# Reading a minibinder's interface with PhoB

A tryptophan stands on one of the helices of this binding site, offering a broad ring for a partner to lean on. It belongs to the target, the phosphate regulon transcriptional regulatory protein PhoB from Myxococcota. Every structure and binding effect described here comes from computation, not from experiment.

Target sequence: MGHAPELGREEGAASVLRGLGAEVCAIDLWDEPSQLFEDHEDSAVRAIVVEALERPDLAAAALRALRREPRLEHVGALVAVTVAQIQRLDPTNGFDDFLLVPYVPAELYARVRMVEWRRSEFSTEERFKVGQLVIDRAAHEVTVNGAQVVLTAREFSLLSYLCEKRGKVVSRAELLRRVWGVDYDGGERTVDIHVRRLRAKIGAALPLATLRGAGYRLERPSLSEGEAGTEARRLGDGESASEELR

Starting 63-residue minibinder: MSIVFIYFGDRNAENPEEYKAAYVRDFRRFIRNLRALSDSEDVRRQAEFLEAFVRAFRESDFR

Structure prediction before any mutation:
Amino acid sequence: MGHAPELGREEGAASVLRGLGAEVCAIDLWDEPSQLFEDHEDSAVRAIVVEALERPDLAAAALRALRREPRLEHVGALVAVTVAQIQRLDPTNGFDDFLLVPYVPAELYARVRMVEWRRSEFSTEERFKVGQLVIDRAAHEVTVNGAQVVLTAREFSLLSYLCEKRGKVVSRAELLRRVWGVDYDGGERTVDIHVRRLRAKIGAALPLATLRGAGYRLERPSLSEGEAGTEARRLGDGESASEELR
Amino acid sequence: MSIVFIYFGDRNAENPEEYKAAYVRDFRRFIRNLRALSDSEDVRRQAEFLEAFVRAFRESDFR
């Protein structure tokens, strides 16, 4: 029998990954997924690979069915296809990336780990924590001290972009282009209005600085998240506790 | 059609630095296992690719 080059040609993703030390479980399309959780109670599924084989047309439906399970809903997913099947991939089918068969073991592993990272709660693309403020981009949710704050779609997009650029000054012109789009013909004052709305809804937990003549900067979180006690918080006039300030 | 579920273990990380450290550790373990499979140039090139990938990822984890 030959050396490692044959490993990925004759074996599925589970065999390749298990042989390299990963903990994996494989099922056929028609099997019940409930067994995944009974045998792995102390572990969480971190990634899914759907091996399309001869039916890439069924892969999206399979993923949707899997994601009806709450423990799999936000798990990153890849579809494995042949080169000939790439033309059949549809970007709206819910997969985060694709893999080519026959597998190259390094590619298989690297792409699975990239998708896992992108979907983790610590990824800068999916979840941001800035002080007491938490922005979950995948869920389109914002919380302050664990309490949900309801934002409009535009308010969320503005906040999300500022979080992505945290620590950097972002000009009003850039915010207008990136959040409202290049075809928006309103003025830069639109940005200021939405910043005011964000400040009103989120309060003192929003570490958003105005830099006169330059734009806006969302401050970086510290390692300890120790903002309390160094600056008065805006929580509402009737609910504010006095803080030592000045 | 086959569906593969991958478990990278439970991570009780409190912050991105702890999560990245565990991620890199698991990644390096995989690379070691890959190198142990064969002395072939193909495996060596794959392992070198993964080393470069994980190095770029872990830049913030160095002291």
């Amino acid at each position: 029998m030959g050396h490692a080059p044959e490993l990925g040609r004759e074996e599925g993703a589970a065999s390749v990954l298990r042989g390299l030390g990963a903990e994996v479980c494989a099922i056929d399309l028609w099997d019940e997924p409930s067994q995944l959780f009974e045998d792995h109670e102390d572990s969480a599924v971190r990634a899914i690979v759907v091996e399309a084989l001869e039916r890439p047309d069924l892969a999206a439906a399979a993923l949707r069915a899997l994601r009806r399970e709450p423990r799999l809903e936000h798990v990153g997913a890849l579809v494995a296809v042949t080169v000939a099947q790439i033309q059949r991939l549809d970007p709206t089918n819910g997969f985060d990336d694709f893999l080519l068969v026959p597998y190259v073991p390094a590619e298989l592993y690297a792409r699975v780990r990239m998708v896992e990272w992108r979907r983790s709660e610590f990824s800068t693309e999916e979840r941001f924590k800035v002080g007491q403020l938490v922005i979950d981009r995948a869920a389109h949710e914002v919380t302050v001290n664990g309490a949900q704050v309801v934002l409009t779609a535009r308010e969320f997009s503005l906040l999300s972009y500022l979080c992505e650029k945290r620590g950097k000054v972002v000009s009003r012109a850039e915010l207008l282009r990136r959040v409202w789009g290049v075809d928006y013909d309103g003025g830069e004052r639109t940005v200021d209005i939405h910043v005011r709305r964000l400040r009103a809804k989120i309060g003192a937990a929003l570490p958003l600085a105005t830099l006169r003549g330059a734009g806006y900067r969302l401050e970086r979180p510290s390692l300890s998240e120790g903002e309390a006690g160094t600056e008065a918080r805006r929580l509402g006039d009737g609910e504010s506790a006095s803080e030592e300030l000045r | 059609m086959s569906i593969v579920f991958i478990y990278f273990g439970d991570r009780n990380a409190e912050n991105p630095e702890e999560y990245k450290a565990a991620y890199v550790r698991d990644f390096r373990r995989f690379i070691r296992n890959l190198r142990a499979l064969s002395d072939s140039e193909d495996v060596r090139r794959q392992a070198e690719f993964l080393e470069a990938f994980v190095r770029a990822f872990r830049e913030s984890d160095f002291r």

The binder's opening strand pairs with target strands on both sides, while its two helices cover target L20 and the helix running from P105 to that tryptophan, W117. Each step mutates the parent, meaning the best binder so far, and is judged against it.

## Step 1: S2T and S60L

What happens when one serine in the strand and another in the tail grow larger?

Prediction: The pair is advantageous and enters the parent. Binder T2 keeps its backbone pairing and packing with target E51 but loses the serine's additional hydrogen bond. Position 60 has no lasting target contact before or after. Threonine generally suits strands, which may help, but neither mutation can be credited alone.

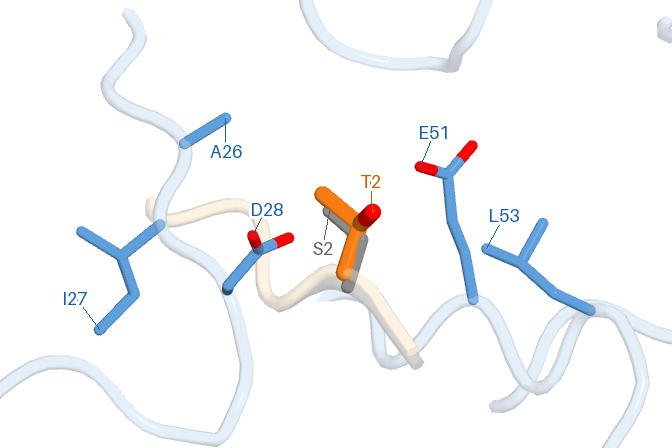
S2T beside target I27, D28 and E51, with the old side chain gray, the new one orange and target residues blue. The close-ups each come from a single predicted structure, whose polar contacts are dashed; the text counts only contacts that most of the models share.

## Step 2: F8H and Y19W

How does the binder fare with different rings at loop position 8 and in its first helix?

Prediction: It binds more weakly, so the parent stands. H8 gains hydrogen bonds to target E116 and the A44 backbone but gives up phenylalanine's packing on V112 and R113. W19 still lies against target W117, S120 and F122, without tyrosine's hydrogen bond to E116. Either loss could be responsible.

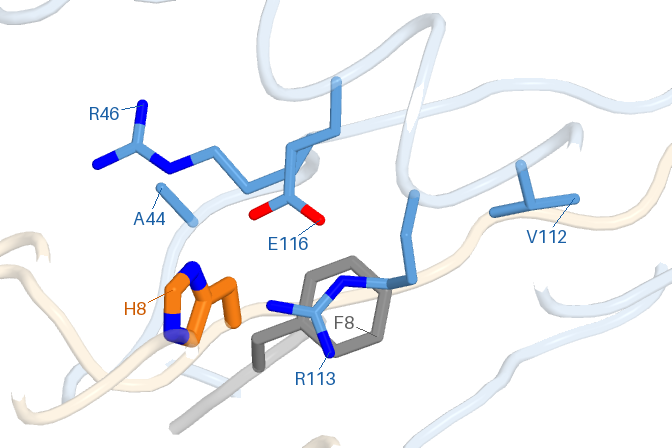
F8H among target A44, R46, V112, R113 and E116.

## Step 3: Y7L

Can leucine stand in for the tyrosine just past the binder's strand?

Prediction: The mutation is damaging and is dropped. Leucine preserves the backbone hydrogen bond to target E23 and still touches H40, S43 and V45, but lets go of V24 and A44. Its shorter, branched shape may fit this surface less well.

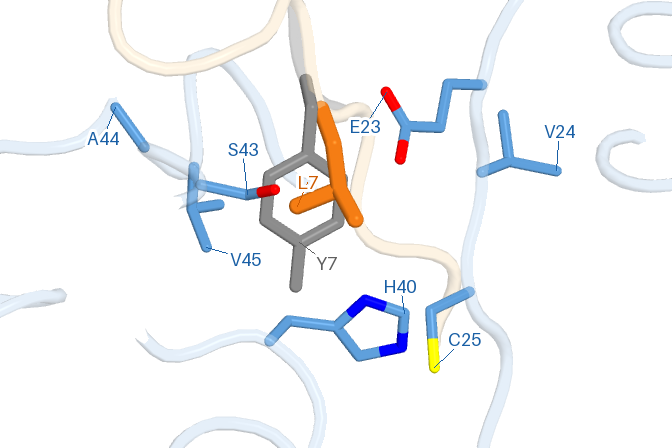
Y7L with target E23, V24, H40, S43, A44 and V45.

## Step 4: Y7P and F49Y

What about proline in that loop, together with an added hydroxyl in the second helix?

Prediction: Binding is far weaker, and neither mutation is kept. Proline has no backbone NH to donate, and the hydrogen bond to target E23 disappears, leaving only a packing contact with that residue. Binder Y49 also loses the contact phenylalanine made with target A110. The broken backbone pairing is a plausible cause, though the two effects are not separated.

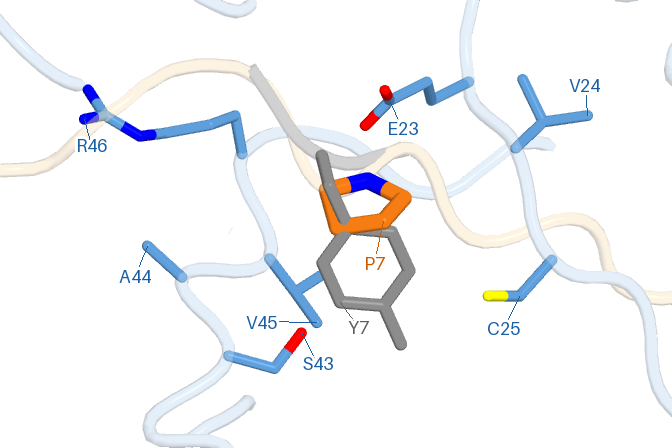
Y7P near target E23, V24, S43, A44 and V45.

## Step 5: F49W

How does a larger ring do at position 49 of the second helix?

Prediction: This design binds more weakly and is set aside. Like tyrosine before it, tryptophan fails to maintain the contact with target A110. The space beside this small, nonpolar residue seems to suit phenylalanine better than an enlarged ring.

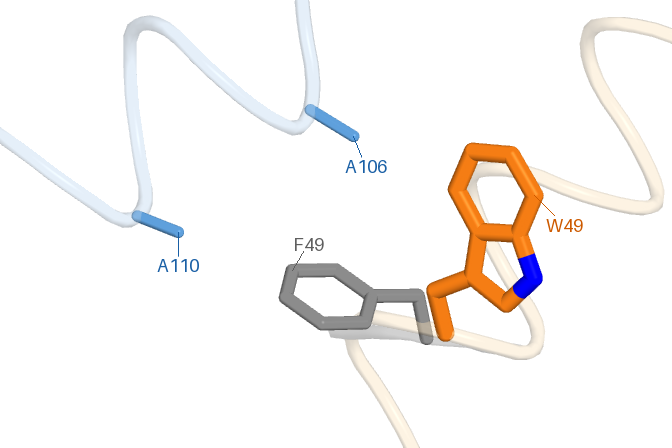
F49W opposite target A106 and A110.

## Step 6: F27T

What follows when a ring in the first helix becomes a small polar side chain?

Prediction: The mutation is advantageous and joins the parent. Binder F27 packed against target Y109 and R113. Threonine gives up R113 but keeps the Y109 contact and adds hydrogen bonds to it, one involving backbone. Binder F8 now reaches Y109 too, and binder F30 meets target L17, suggesting that less bulk lets the neighbours settle in.

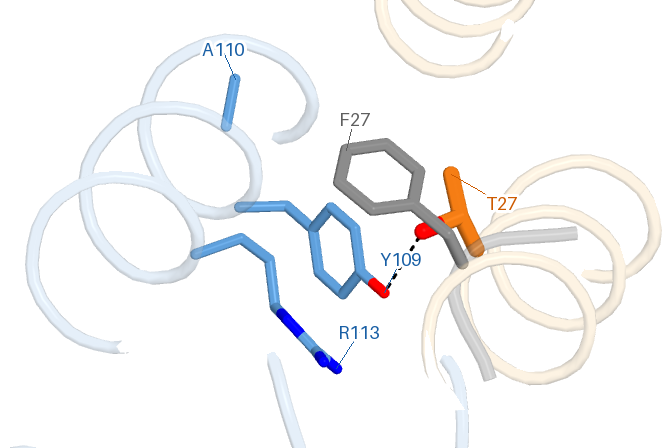
F27T beside target Y109, A110 and R113.

## Step 7: Y7K

How does a long, positively charged side chain fare at loop position 7?

Prediction: Lysine is tolerated, with no clear gain, so tyrosine stays. K7 keeps the backbone bond to target E23 and packs on E23 and A44, while losing H40, S43 and V45. A ring is apparently not essential here. The contacts do not explain why lysine is accepted when leucine, in an earlier parent, was not.

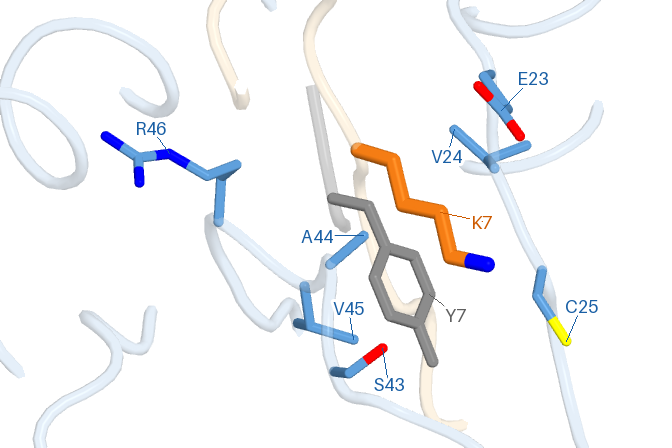
Y7K near target E23, S43, A44 and V45.

## Step 8: Y23D

What does an acid do in the first helix, facing target R113?

Prediction: Binding weakens, and the parent is retained. Aspartate forms a salt bridge with R113 but loses tyrosine's hydrogen bond to that residue's backbone. It also brings negative charge close to target E116. That repulsion, along with the missing ring, probably outweighs the new ion pair.

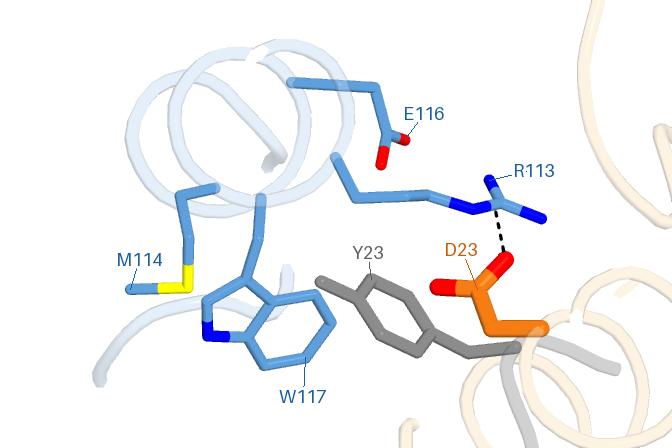
Y23D among target R113, M114, E116 and W117.

## Step 9: I6L and Y23F

What if the strand takes an isomer of isoleucine while position 23 sheds its hydroxyl?

Prediction: The pair is tolerated but does not displace the parent. Binder L6 reproduces isoleucine's packing on target L17, V24, A47 and V112, and its backbone pairing. F23 still rests on target R113 without the hydrogen bond. This suggests that aspartate's trouble lay in its charge or size more than in losing that bond.

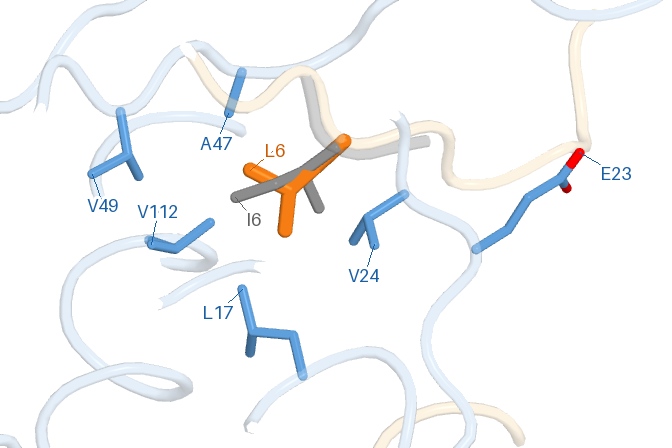
I6L surrounded by target L17, V24, A47 and V112.

## Step 10: F8A and D61E

What comes of trimming loop position 8 to a methyl group and lengthening an acid in the tail?

Prediction: Together they are damaging, and both are discarded. Binder A8 gains a backbone bond to target A44 but loses the ring's packing on R46, Y109, V112 and R113. D61 only grazed target W117 and T124, and E61 makes no lasting contact. The missing ring is the likelier cause, though it is not tested alone.

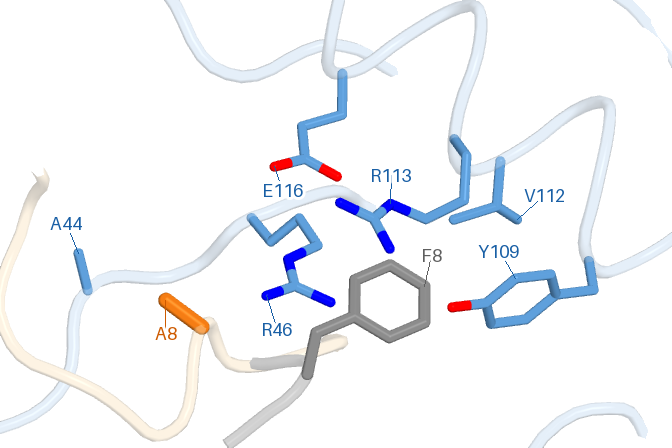
F8A with target A44, R46, Y109, V112 and R113.

## Step 11: Q46M

Can methionine take the place of a similarly sized glutamine in the second helix?

Prediction: The binder holds on much more weakly, so glutamine remains. Methionine still touches target V104 and A106 and adds P105, but cannot reproduce the amide's hydrogen bond to the A106 backbone. Binder F49 and F53 also lose contacts with that target helix. The bond probably positions the binder's helix as well as satisfying a backbone group.

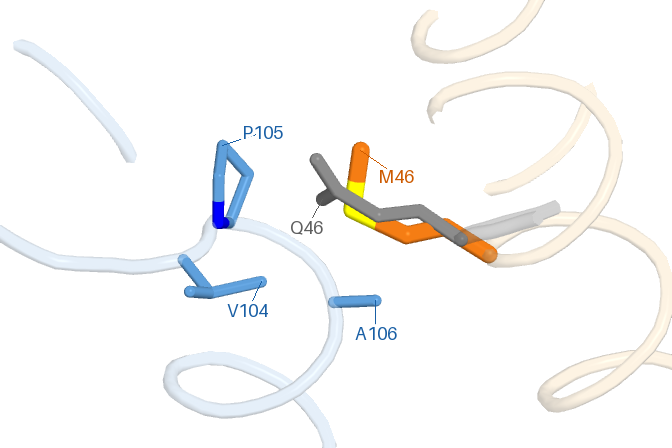
Q46M beside target V104, P105 and A106.

## Step 12: D10T

What happens when an aspartate in the loop after the strand becomes threonine?

Prediction: The design binds far more tightly and becomes the parent. D10 had no lasting target contact, whereas T10 hydrogen-bonds to both target R46 and E116. Next door, binder R11 gains a salt bridge with target E23 and packs on A44. A neutral hydroxyl can donate and accept hydrogen bonds, which may suit this mixed-charge patch better than an acid.

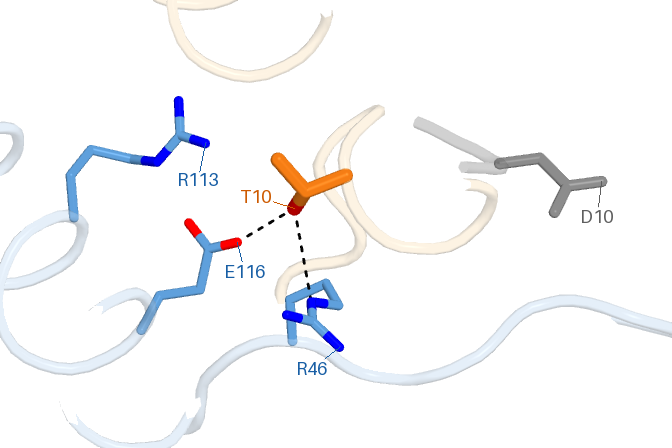
D10T near target R46, R113 and E116, with the old binder superimposed on the new pose.

## Step 13: L50E

How does glutamate fare in place of a leucine in the second helix?

Prediction: It is severely damaging and is not carried forward. Binder L50 packed on target A106, while E50 finds no stable partner. Binder Q46 loses its bond to the A106 backbone, and binder L37 leaves target L20. A charge on this nonpolar face likely disturbs how both helices sit.

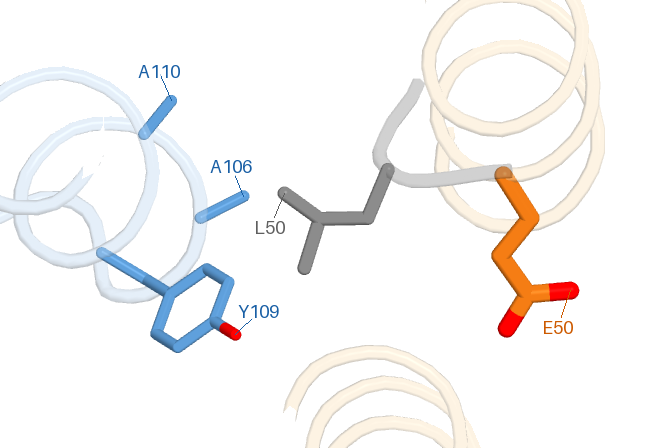
L50E facing target A106, Y109 and A110.

## Step 14: I6L

What does the strand's isoleucine-to-leucine swap do on its own?

Prediction: Binding is essentially unchanged, and the parent keeps isoleucine. Leucine preserves the backbone bonds to target R46 and A47 and the packing on L17, V24 and A47, adding a touch on V112. The pocket seems to accept either branching pattern.

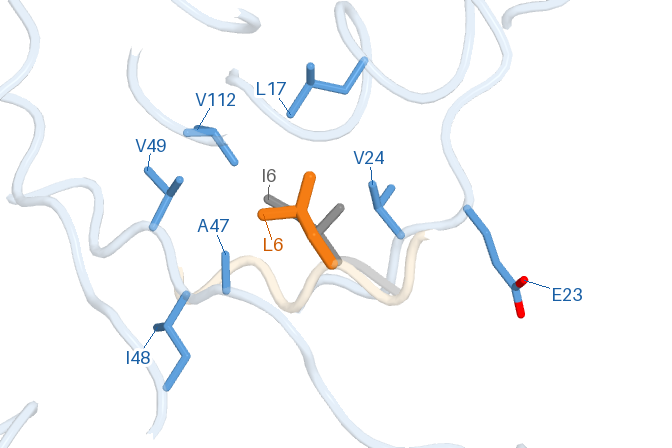
I6L among target L17, V24, A47, V49 and V112.

## Step 15: Y19R

Can arginine substitute for the first-helix tyrosine that meets target E116?

Prediction: Binding is much weaker, so the mutation is dropped. Binder Y19 hydrogen-bonded to E116 and packed on target W117, S120 and F122. Arginine loses all of this and only brushes target E121. Binder T10 also loses its bond to E116, and R11 its salt bridge to target E23. The ring probably helps hold this whole region in place.

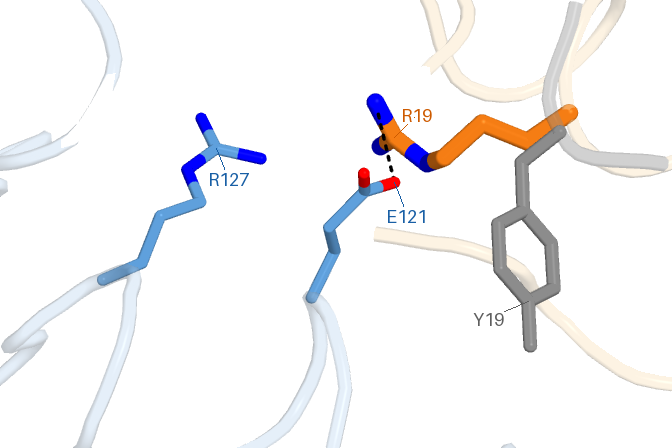
Y19R with target E121 and R127, the old binder overlaid on the new pose.

## The resulting design

The best design carries S2T, S60L, F27T and D10T. It is predicted to bind far more tightly than the start, through a confidently modelled interface in which binder L60 now packs on target W117.

Final sequence: MTIVFIYFGTRNAENPEEYKAAYVRDTRRFIRNLRALSDSEDVRRQAEFLEAFVRAFRELDFR

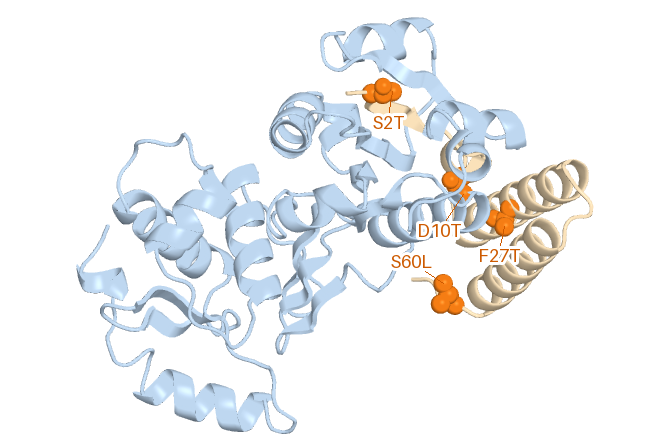
The final complex, with the target pale blue, the binder pale orange and side chains that differ from the start as orange spheres.

## What PhoB wants from a binder

The predictions favor a strand paired on both edges, with nonpolar side chains at binder positions 3 to 6. Isoleucine or leucine serves at 6. Position 7 accepts tyrosine or lysine, while leucine does worse and proline removes a backbone bond. Phenylalanine appears useful at 8, although its replacements come only in pairs.

Polar groups are favored where they have specific partners: binder T10 with target R46 and E116, binder T27 with target Y109, and binder Q46 with the target's A106 backbone. Packing is best served by tyrosine at 19 against target W117 and F122, an aromatic ring at 23 against target R113, and binder F49 and L50 over the target's A110 and A106.

The predictions argue against arginine at 19, acids at 23 or 50, methionine at 46 and a larger ring at 49, and they prefer threonine to the original aspartate at 10 and phenylalanine at 27.